The target is a MYM-type domain-containing protein from a Poribacteria bacterium: MAQWEPISDALYATQIHHCDLCGKMLVRRLWRVEYDGKSLKFCDERCEATWFDYWLPRYGKAHGFTSDED

The starting binder is a nanobody: QVQLVESGGGSVQAGGSLRLSCAASGSTIDDYIMAWFRQAPGKGREGVAVILPKISFYDAVKGRFTISQDNAKNTLYLQMNSLKPEDTAMYYCAATSDVELFFRLWSTDFYDYWGQGTQVTVSS

Structure prediction before any mutation:
Amino acid sequence: MAQWEPISDALYATQIHHCDLCGKMLVRRLWRVEYDGKSLKFCDERCEATWFDYWLPRYGKAHGFTSDED
Amino acid sequence: QVQLVESGGGSVQAGGSLRLSCAASGSTIDDYIMAWFRQAPGKGREGVAVILPKISFYDAVKGRFTISQDNAKNTLYLQMNSLKPEDTAMYYCAATSDVELFFRLWSTDFYDYWGQGTQVTVSS
Repeated sequence: MAQWEPISDALYATQIHHCDLCGKMLVRRLWRVEYDGKSLKFCDERCEATWFDYWLPRYGKAHGFTSDED
Repeated sequence: QVQLVESGGGSVQAGGSLRLSCAASGSTIDDYIMAWFRQAPGKGREGVAVILPKISFYDAVKGRFTISQDNAKNTLYLQMNSLKPEDTAMYYCAATSDVELFFRLWSTDFYDYWGQGTQVTVSS
């Protein structure tokens, strides 16, 4: 399941969010994706696609993610 | 080791276009994550665009800039369109061989090799 999620701008909001692909700080909204029991955050659908199609098959196992292609 | 030299900077009026080049030597750039960063006066160095092997992954600047590379010429490019005065900055080419650490793409300390920079000045 993937969806846009707004990020609170309230003064008491303390969590800083980073894109799970590229590390960019997410400020207004994030693209949330549930995968392999983990809740992932991306800049947008482009970062999600790059993560699933490029990064995960090449590097995911070394970083603790399950690869469905094996 | 790779050595990087930027060129193509200069002065341009707002709305104009400019193409920056980053010539590489010592190693082929297709083994690296390549990026452009910029630093405006009084500000920190910020990421502009990043390119991954076999994937273009660009642009923190609202779709106006396009990163590309020509592996035959061992050269990285930054095409800058619809330039604005706030784009005035020193532009730097950067490279890292740590091609799996995508989480750090926009961090300056991730990149091991840097060019000297080329100045872009956009007048109104």

The site on the target combines a loop, C19 through K24, with the helical residues R46, T50, Y54, W55, Y59 and H63. Both chains are numbered sequentially, without an antibody numbering scheme. Every structure and binding outcome here is predicted, and none is measured. Mutated residues always belong to the binder.

The starting design has no reliable placement on the target, so its contacts are unknown. Should F57L/E100W/F103K, which alters CDR2 and CDR3, be avoided? Yes, predicted binding drops. The mutant has no reliable placement either, so contacts cannot explain why.

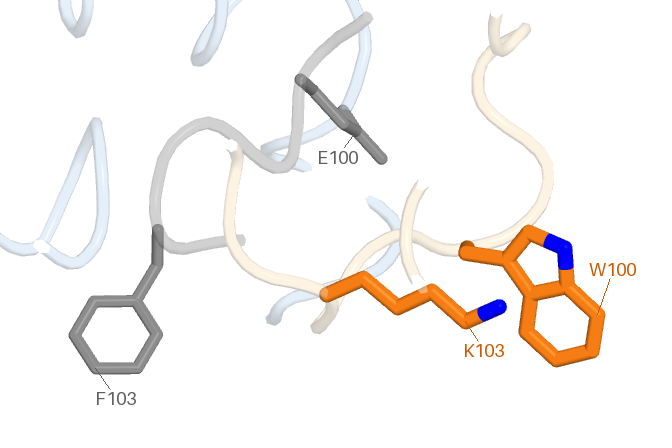
F103K and E100W, with the old binder laid onto the new pose and no target residue near enough to draw; close-ups show old side chains in gray, new ones in orange and target residues in blue. The close-ups each come from a single predicted structure, whose polar contacts are dashed; the description keeps to bonds found in a majority of the models.

Is the interaction likely to be reinforced by F103I alone, again in the unplaced starting design? Yes, it is predicted to be reinforced, and this becomes the best design so far. The binder now settles on the target, with a hydrogen bond between the backbones of I103 and target L21. Isoleucine's branched side chain may favor the extended backbone that suits such pairing.

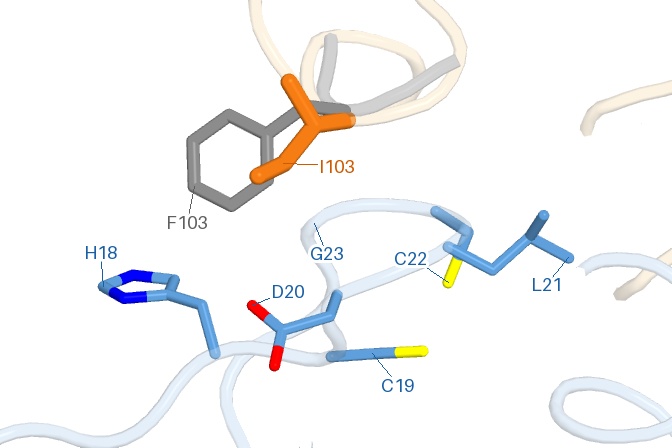
F103I beside target residues H18 through G23.

In CDR2, I55 rests against target Y54. Would you expect I55V to loosen the binder's hold? Yes, the predicted hold loosens greatly, and no clear binding arrangement remains. Valine is only one carbon smaller, but that reach may be needed to meet the tyrosine ring.

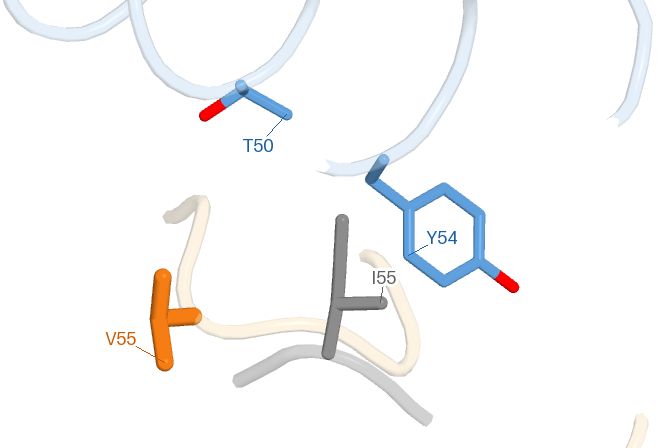
I55V laid onto the earlier pose, near target T50 and Y54.

P53 and S56 in CDR2 make no lasting contact, while E100 in CDR3 forms a backbone hydrogen bond to target W55 and lies against target Y59. Does the binder bind better with P53K/S56Y/E100H? No, it is predicted to bind far worse, and its placement becomes uncertain. E100H is a natural suspect because it alters an interface residue, but its effect is not isolated.

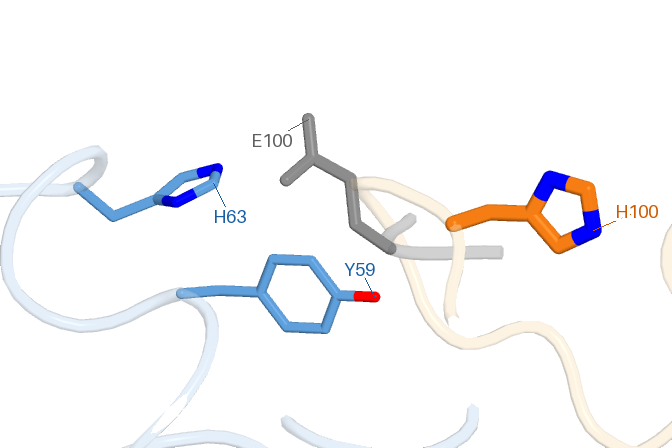
E100H near target Y59 and H63.

L52, also in CDR2, has no lasting contact either. Is the L52H/P53K/S56Y mutant a better binder than the best design so far? Yes, it is predicted to be far better, and all three mutations are kept. H52 and K53 graze target Y54, while Y56 lies against target R46 and makes a backbone hydrogen bond to it. Elsewhere, binder I55 gains target T50, F57 leaves target R46 and T50 and gains C22, and L105 loses its backbone pairing with C22. The benefit may come from reseating CDR2 as a whole. P53K/S56Y also appears in the previous mutant, so the difference involves adding H52, keeping E100, or both.

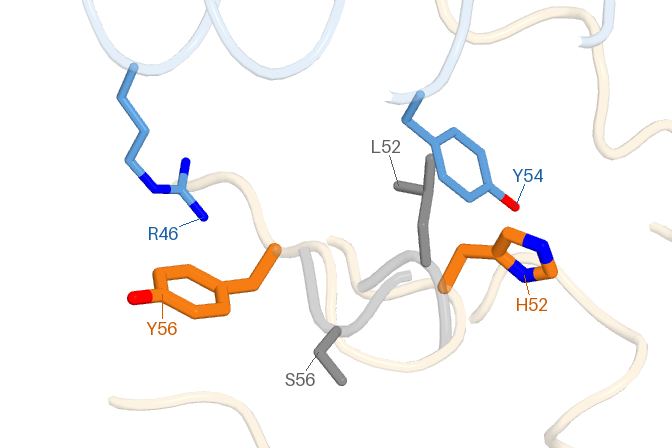
S56Y and L52H near target R46 and Y54, with the old binder laid onto the new pose.

Binder F57 now nestles against target L21, C22 and C47. Should F57L be avoided? Yes, predicted binding drops sharply, and the binder no longer docks convincingly. Leucine is still hydrophobic, which suggests that this patch needs the size or flat face of the ring.

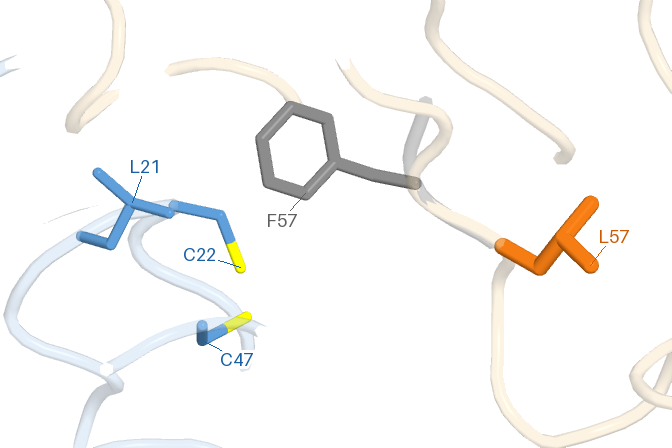
F57L laid onto the earlier pose, near target L21, C22 and C47.

Binder I55 sits against target T50 and Y54, F57 on the same leucine and cysteine patch, and E100 at target W55 and Y59. Is the interaction likely to be reinforced by I55F/F57W/E100V? No, it is predicted to be badly undermined, leaving no dependable pose. Two larger aromatics may crowd the CDR2 interface, though E100V could also contribute.

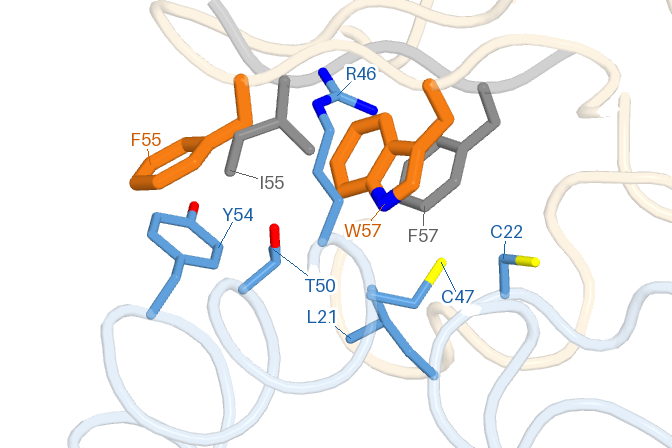
F57W and I55F near target L21, C22, R46, C47, T50 and Y54.

In CDR3, F102 touches target L21, Y54 and W55. Would you expect F102L to loosen the hold? Yes, the modelled hold is much looser, with no settled placement. The ring bridges the target's loop and helical aromatics, a span that leucine probably fills poorly.

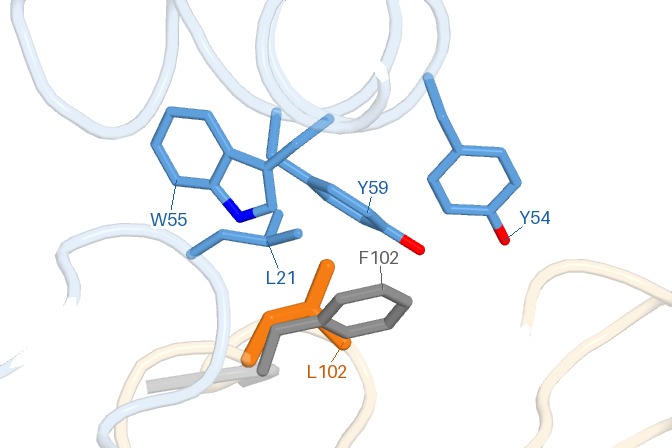
F102L near target L21, Y54, W55 and Y59.

I103 pairs its backbone with that of target L21. Does the binder bind better with the reversion I103F? No, predicted binding is about the same, and I103 stays. F103 keeps the hydrogen bond and adds contact with target H18 and G23, to no evident benefit. Isoleucine's earlier advantage thus seems to depend on context, perhaps fading once CDR2 is reseated.

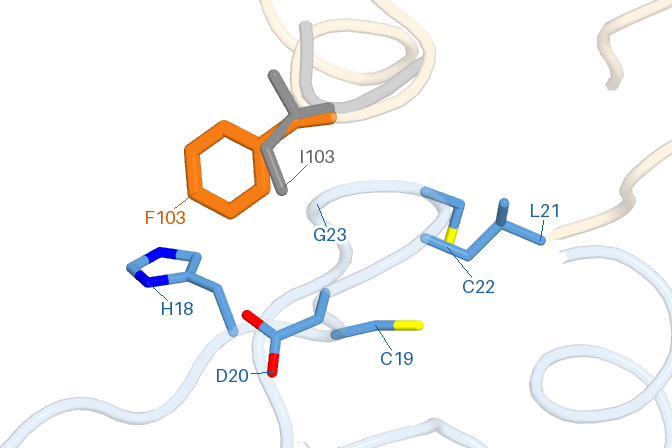
I103F beside target residues H18 through G23.

Is the I103Y mutant, which alters that same partner of target L21, a better binder than the best design so far? No, the two are predicted to be on par, so I103 again stays. Y103 preserves the backbone hydrogen bond, a contact that does not require any particular side chain.

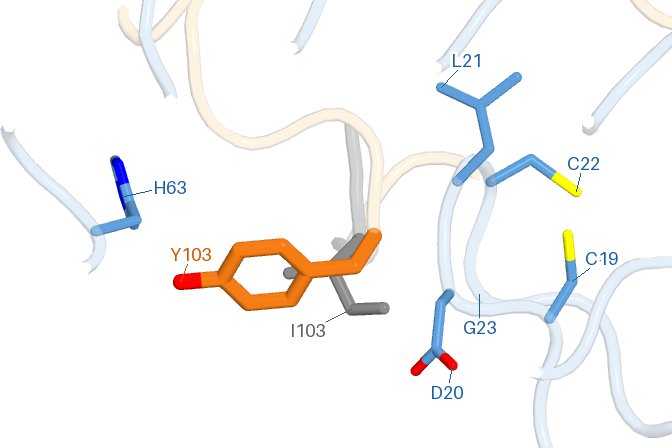
I103Y near target C19 through G23 and H63.

Binder Y56 engages target R46, I103 pairs with target L21, and L105 in CDR3 covers target C22. Should Y56T/I103Y/L105S be avoided? Yes, predicted binding falls steeply. T56 keeps the backbone bond to R46 and adds further hydrogen bonding, and Y103 still pairs with L21. However, S105 only brushes C22, and binder F102 loses target W55. Since I103Y alone is neutral, the likelier cause is lost packing at position 56, position 105 or both.

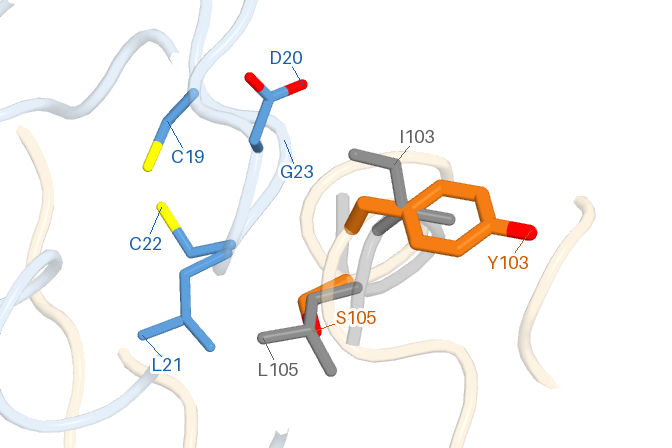
I103Y and L105S beside target C19 through G23.

In CDR2, Y58 makes a backbone hydrogen bond to target K24, while E100 meets target W55 and Y59 and L105 covers target C22. Is the interaction likely to be reinforced by Y58P/E100Q/L105Y? No, it is predicted to be severely undermined, and the pose becomes unreliable. Proline restricts the backbone and lacks an amide hydrogen, while tyrosine may be too bulky at 105. Neither explanation is tested separately.

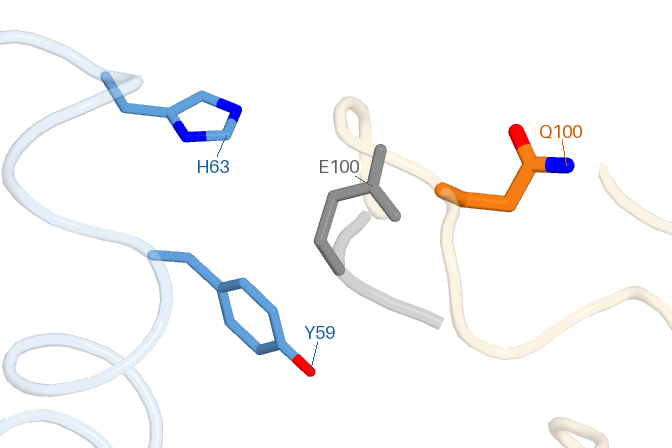
E100Q laid onto the earlier pose, near target Y59 and H63.

Besides Y58 at target K24 and L105 at target C22, consider L101 in CDR3, which just grazes target H63. Would you expect Y58D/L101M/L105M to loosen the hold? Yes, it is predicted to loosen greatly, with no clear docking. Losing the tyrosine ring or introducing flexible methionines might unsettle the loops, but the contacts do not identify a cause.

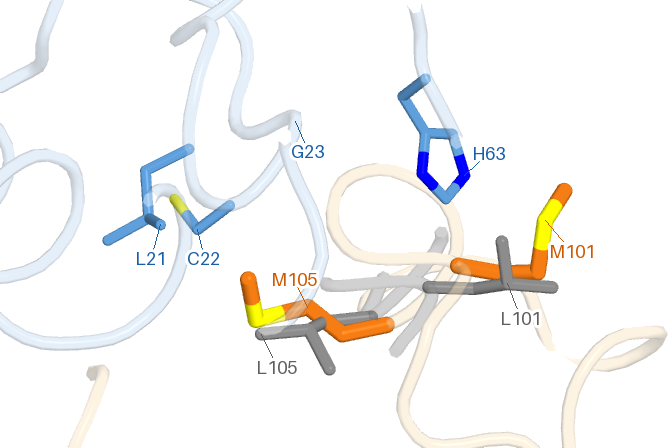
L105M and L101M laid onto the earlier pose, near target L21, C22, G23 and H63.

D59 in CDR2 lightly touches target K24, E100 meets target W55 and Y59, and F102 bridges target L21, Y54 and W55. Does the binder bind better with D59G/E100F/F102L? No, it is predicted to bind far worse and has no trustworthy placement. F102L alone has a similar effect, so this says little about the other two mutations.

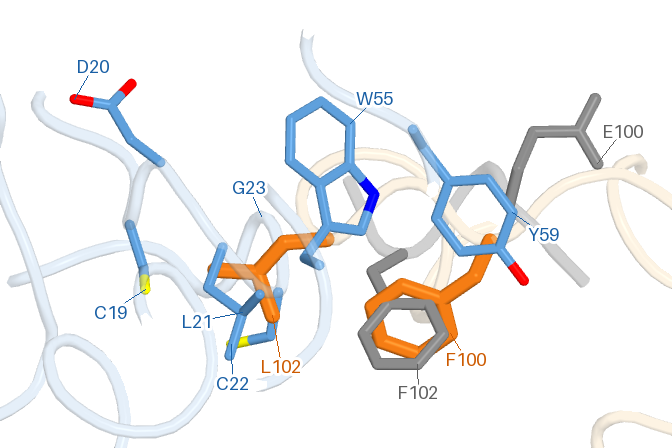
F102L and E100F laid onto the earlier pose, near target C19 through G23, W55 and Y59.

Binder Y56 lies against target R46, D59 skims target K24, and I103 pairs with target L21. Is the Y56D/D59N/I103V mutant a better binder than the best design so far? Yes, it is predicted to be better, and all three mutations carry forward. D56 keeps the backbone bond and forms a salt bridge with R46. N59 sits more fully against K24, and V103 touches target D20 while still pairing with L21. Matching the arginine with a negative charge is a plausible source of the gain, but credit belongs to the set.

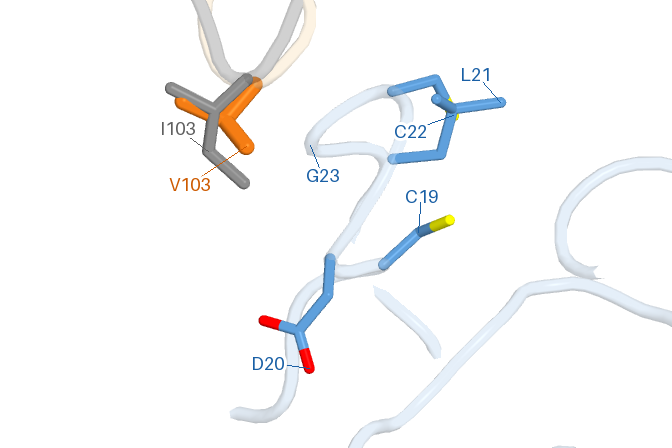
I103V beside target C19 through G23.

E100 still has its backbone bond to target W55 and its contact with target Y59. Should E100S be avoided? Not necessarily; it is predicted to be neutral, and E100 is retained. Serine makes both contacts, suggesting that glutamate's length and charge are dispensable here.

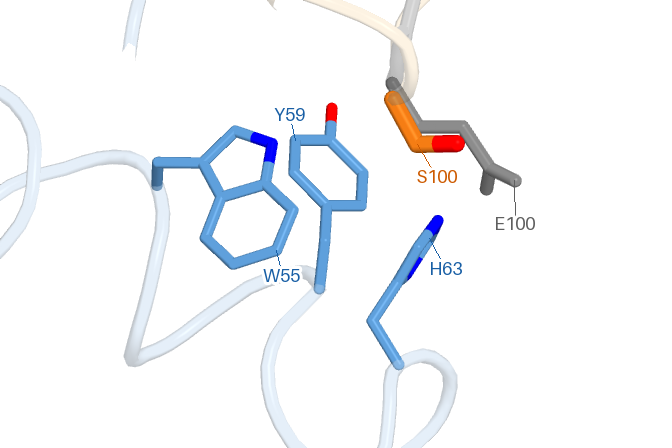
E100S near target W55, Y59 and H63.

In the updated design, F57 rests on target L21 and C22. Is the interaction likely to be reinforced by F57L this time? No, it is again predicted to be badly undermined, with no credible pose. The new salt bridge apparently cannot compensate for losing the ring.

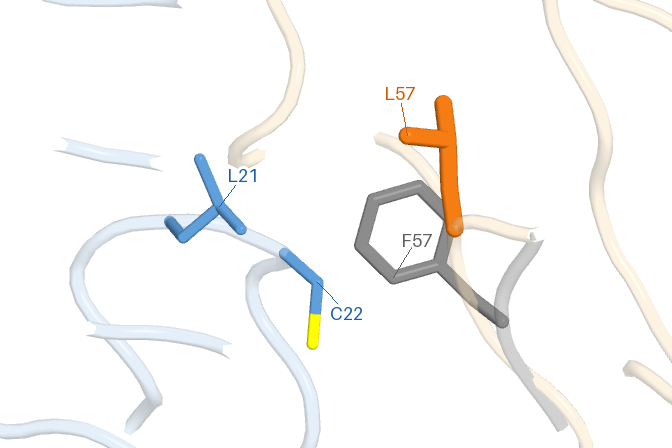
F57L laid onto the earlier pose, near target L21 and C22.

Binder D56 forms its salt bridge with target R46, L101 grazes target H63, and V103 meets target D20 and L21. Would you expect D56S/L101G/V103Y to loosen the hold? Yes, the predicted hold is far looser. The backbone bonds at 56 and 103 survive, but the salt bridge and the contacts with H63 and D20 disappear. Tyrosine at 103 is tolerated in an earlier design, so the lost charge or glycine's added flexibility seems the likelier cause.

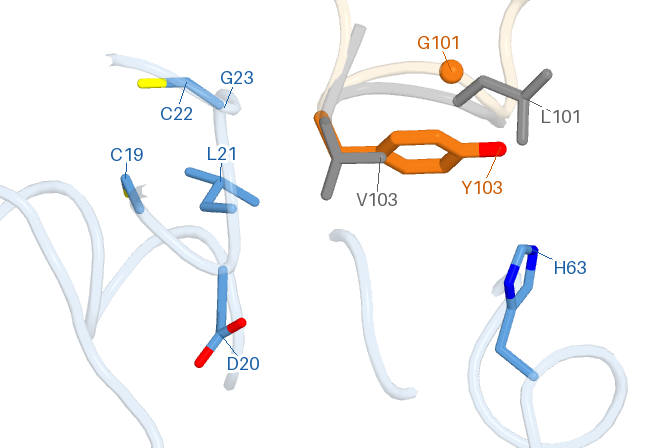
V103Y and L101G near target C19 through G23 and H63.

The best design overall carries L52H/P53K/S56D/D59N/F103V relative to the start: QVQLVESGGGSVQAGGSLRLSCAASGSTIDDYIMAWFRQAPGKGREGVAVIHKKIDFYNAVKGRFTISQDNAKNTLYLQMNSLKPEDTAMYYCAATSDVELFVRLWSTDFYDYWGQGTQVTVSS

It is predicted to bind far better than the starting nanobody, although confidence in its modelled interface is only moderate.

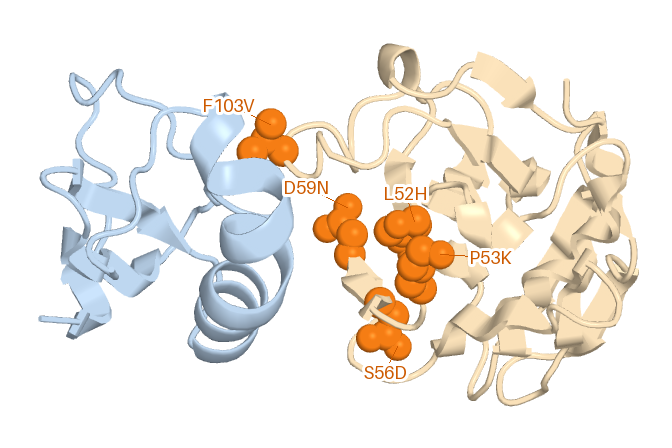
The final complex, with the target in pale blue, the binder in pale orange and side chains that differ from the start as orange spheres.

The predictions favor a binder that grips the target's loop and helical surface with both CDR2 and CDR3. The clearest preferences are phenylalanine at binder position 57, against target L21 and C22; phenylalanine at 102, against target L21, Y54 and W55; and isoleucine at 55, against target T50 and Y54. Avoid leucine at 57 or 102 and valine at 55.

Around this hydrophobic core, the favored design places aspartate at 56 opposite target R46, N59 against target K24 and L105 over target C22, with H52 and K53 in CDR2, though these choices are tested only in combinations. Binder W106, never mutated, also covers target C22 and K24. Backbone hydrogen bonds link binder positions 56, 58, 100 and 103 to target R46, K24, W55 and L21, respectively. Position 100 accepts glutamate or serine, and once CDR2 is reseated, 103 accepts branched or aromatic side chains. Every mutant that replaces Y58, L101 or L105 is predicted to bind far worse, so those residues are best kept, even though their individual roles remain unresolved.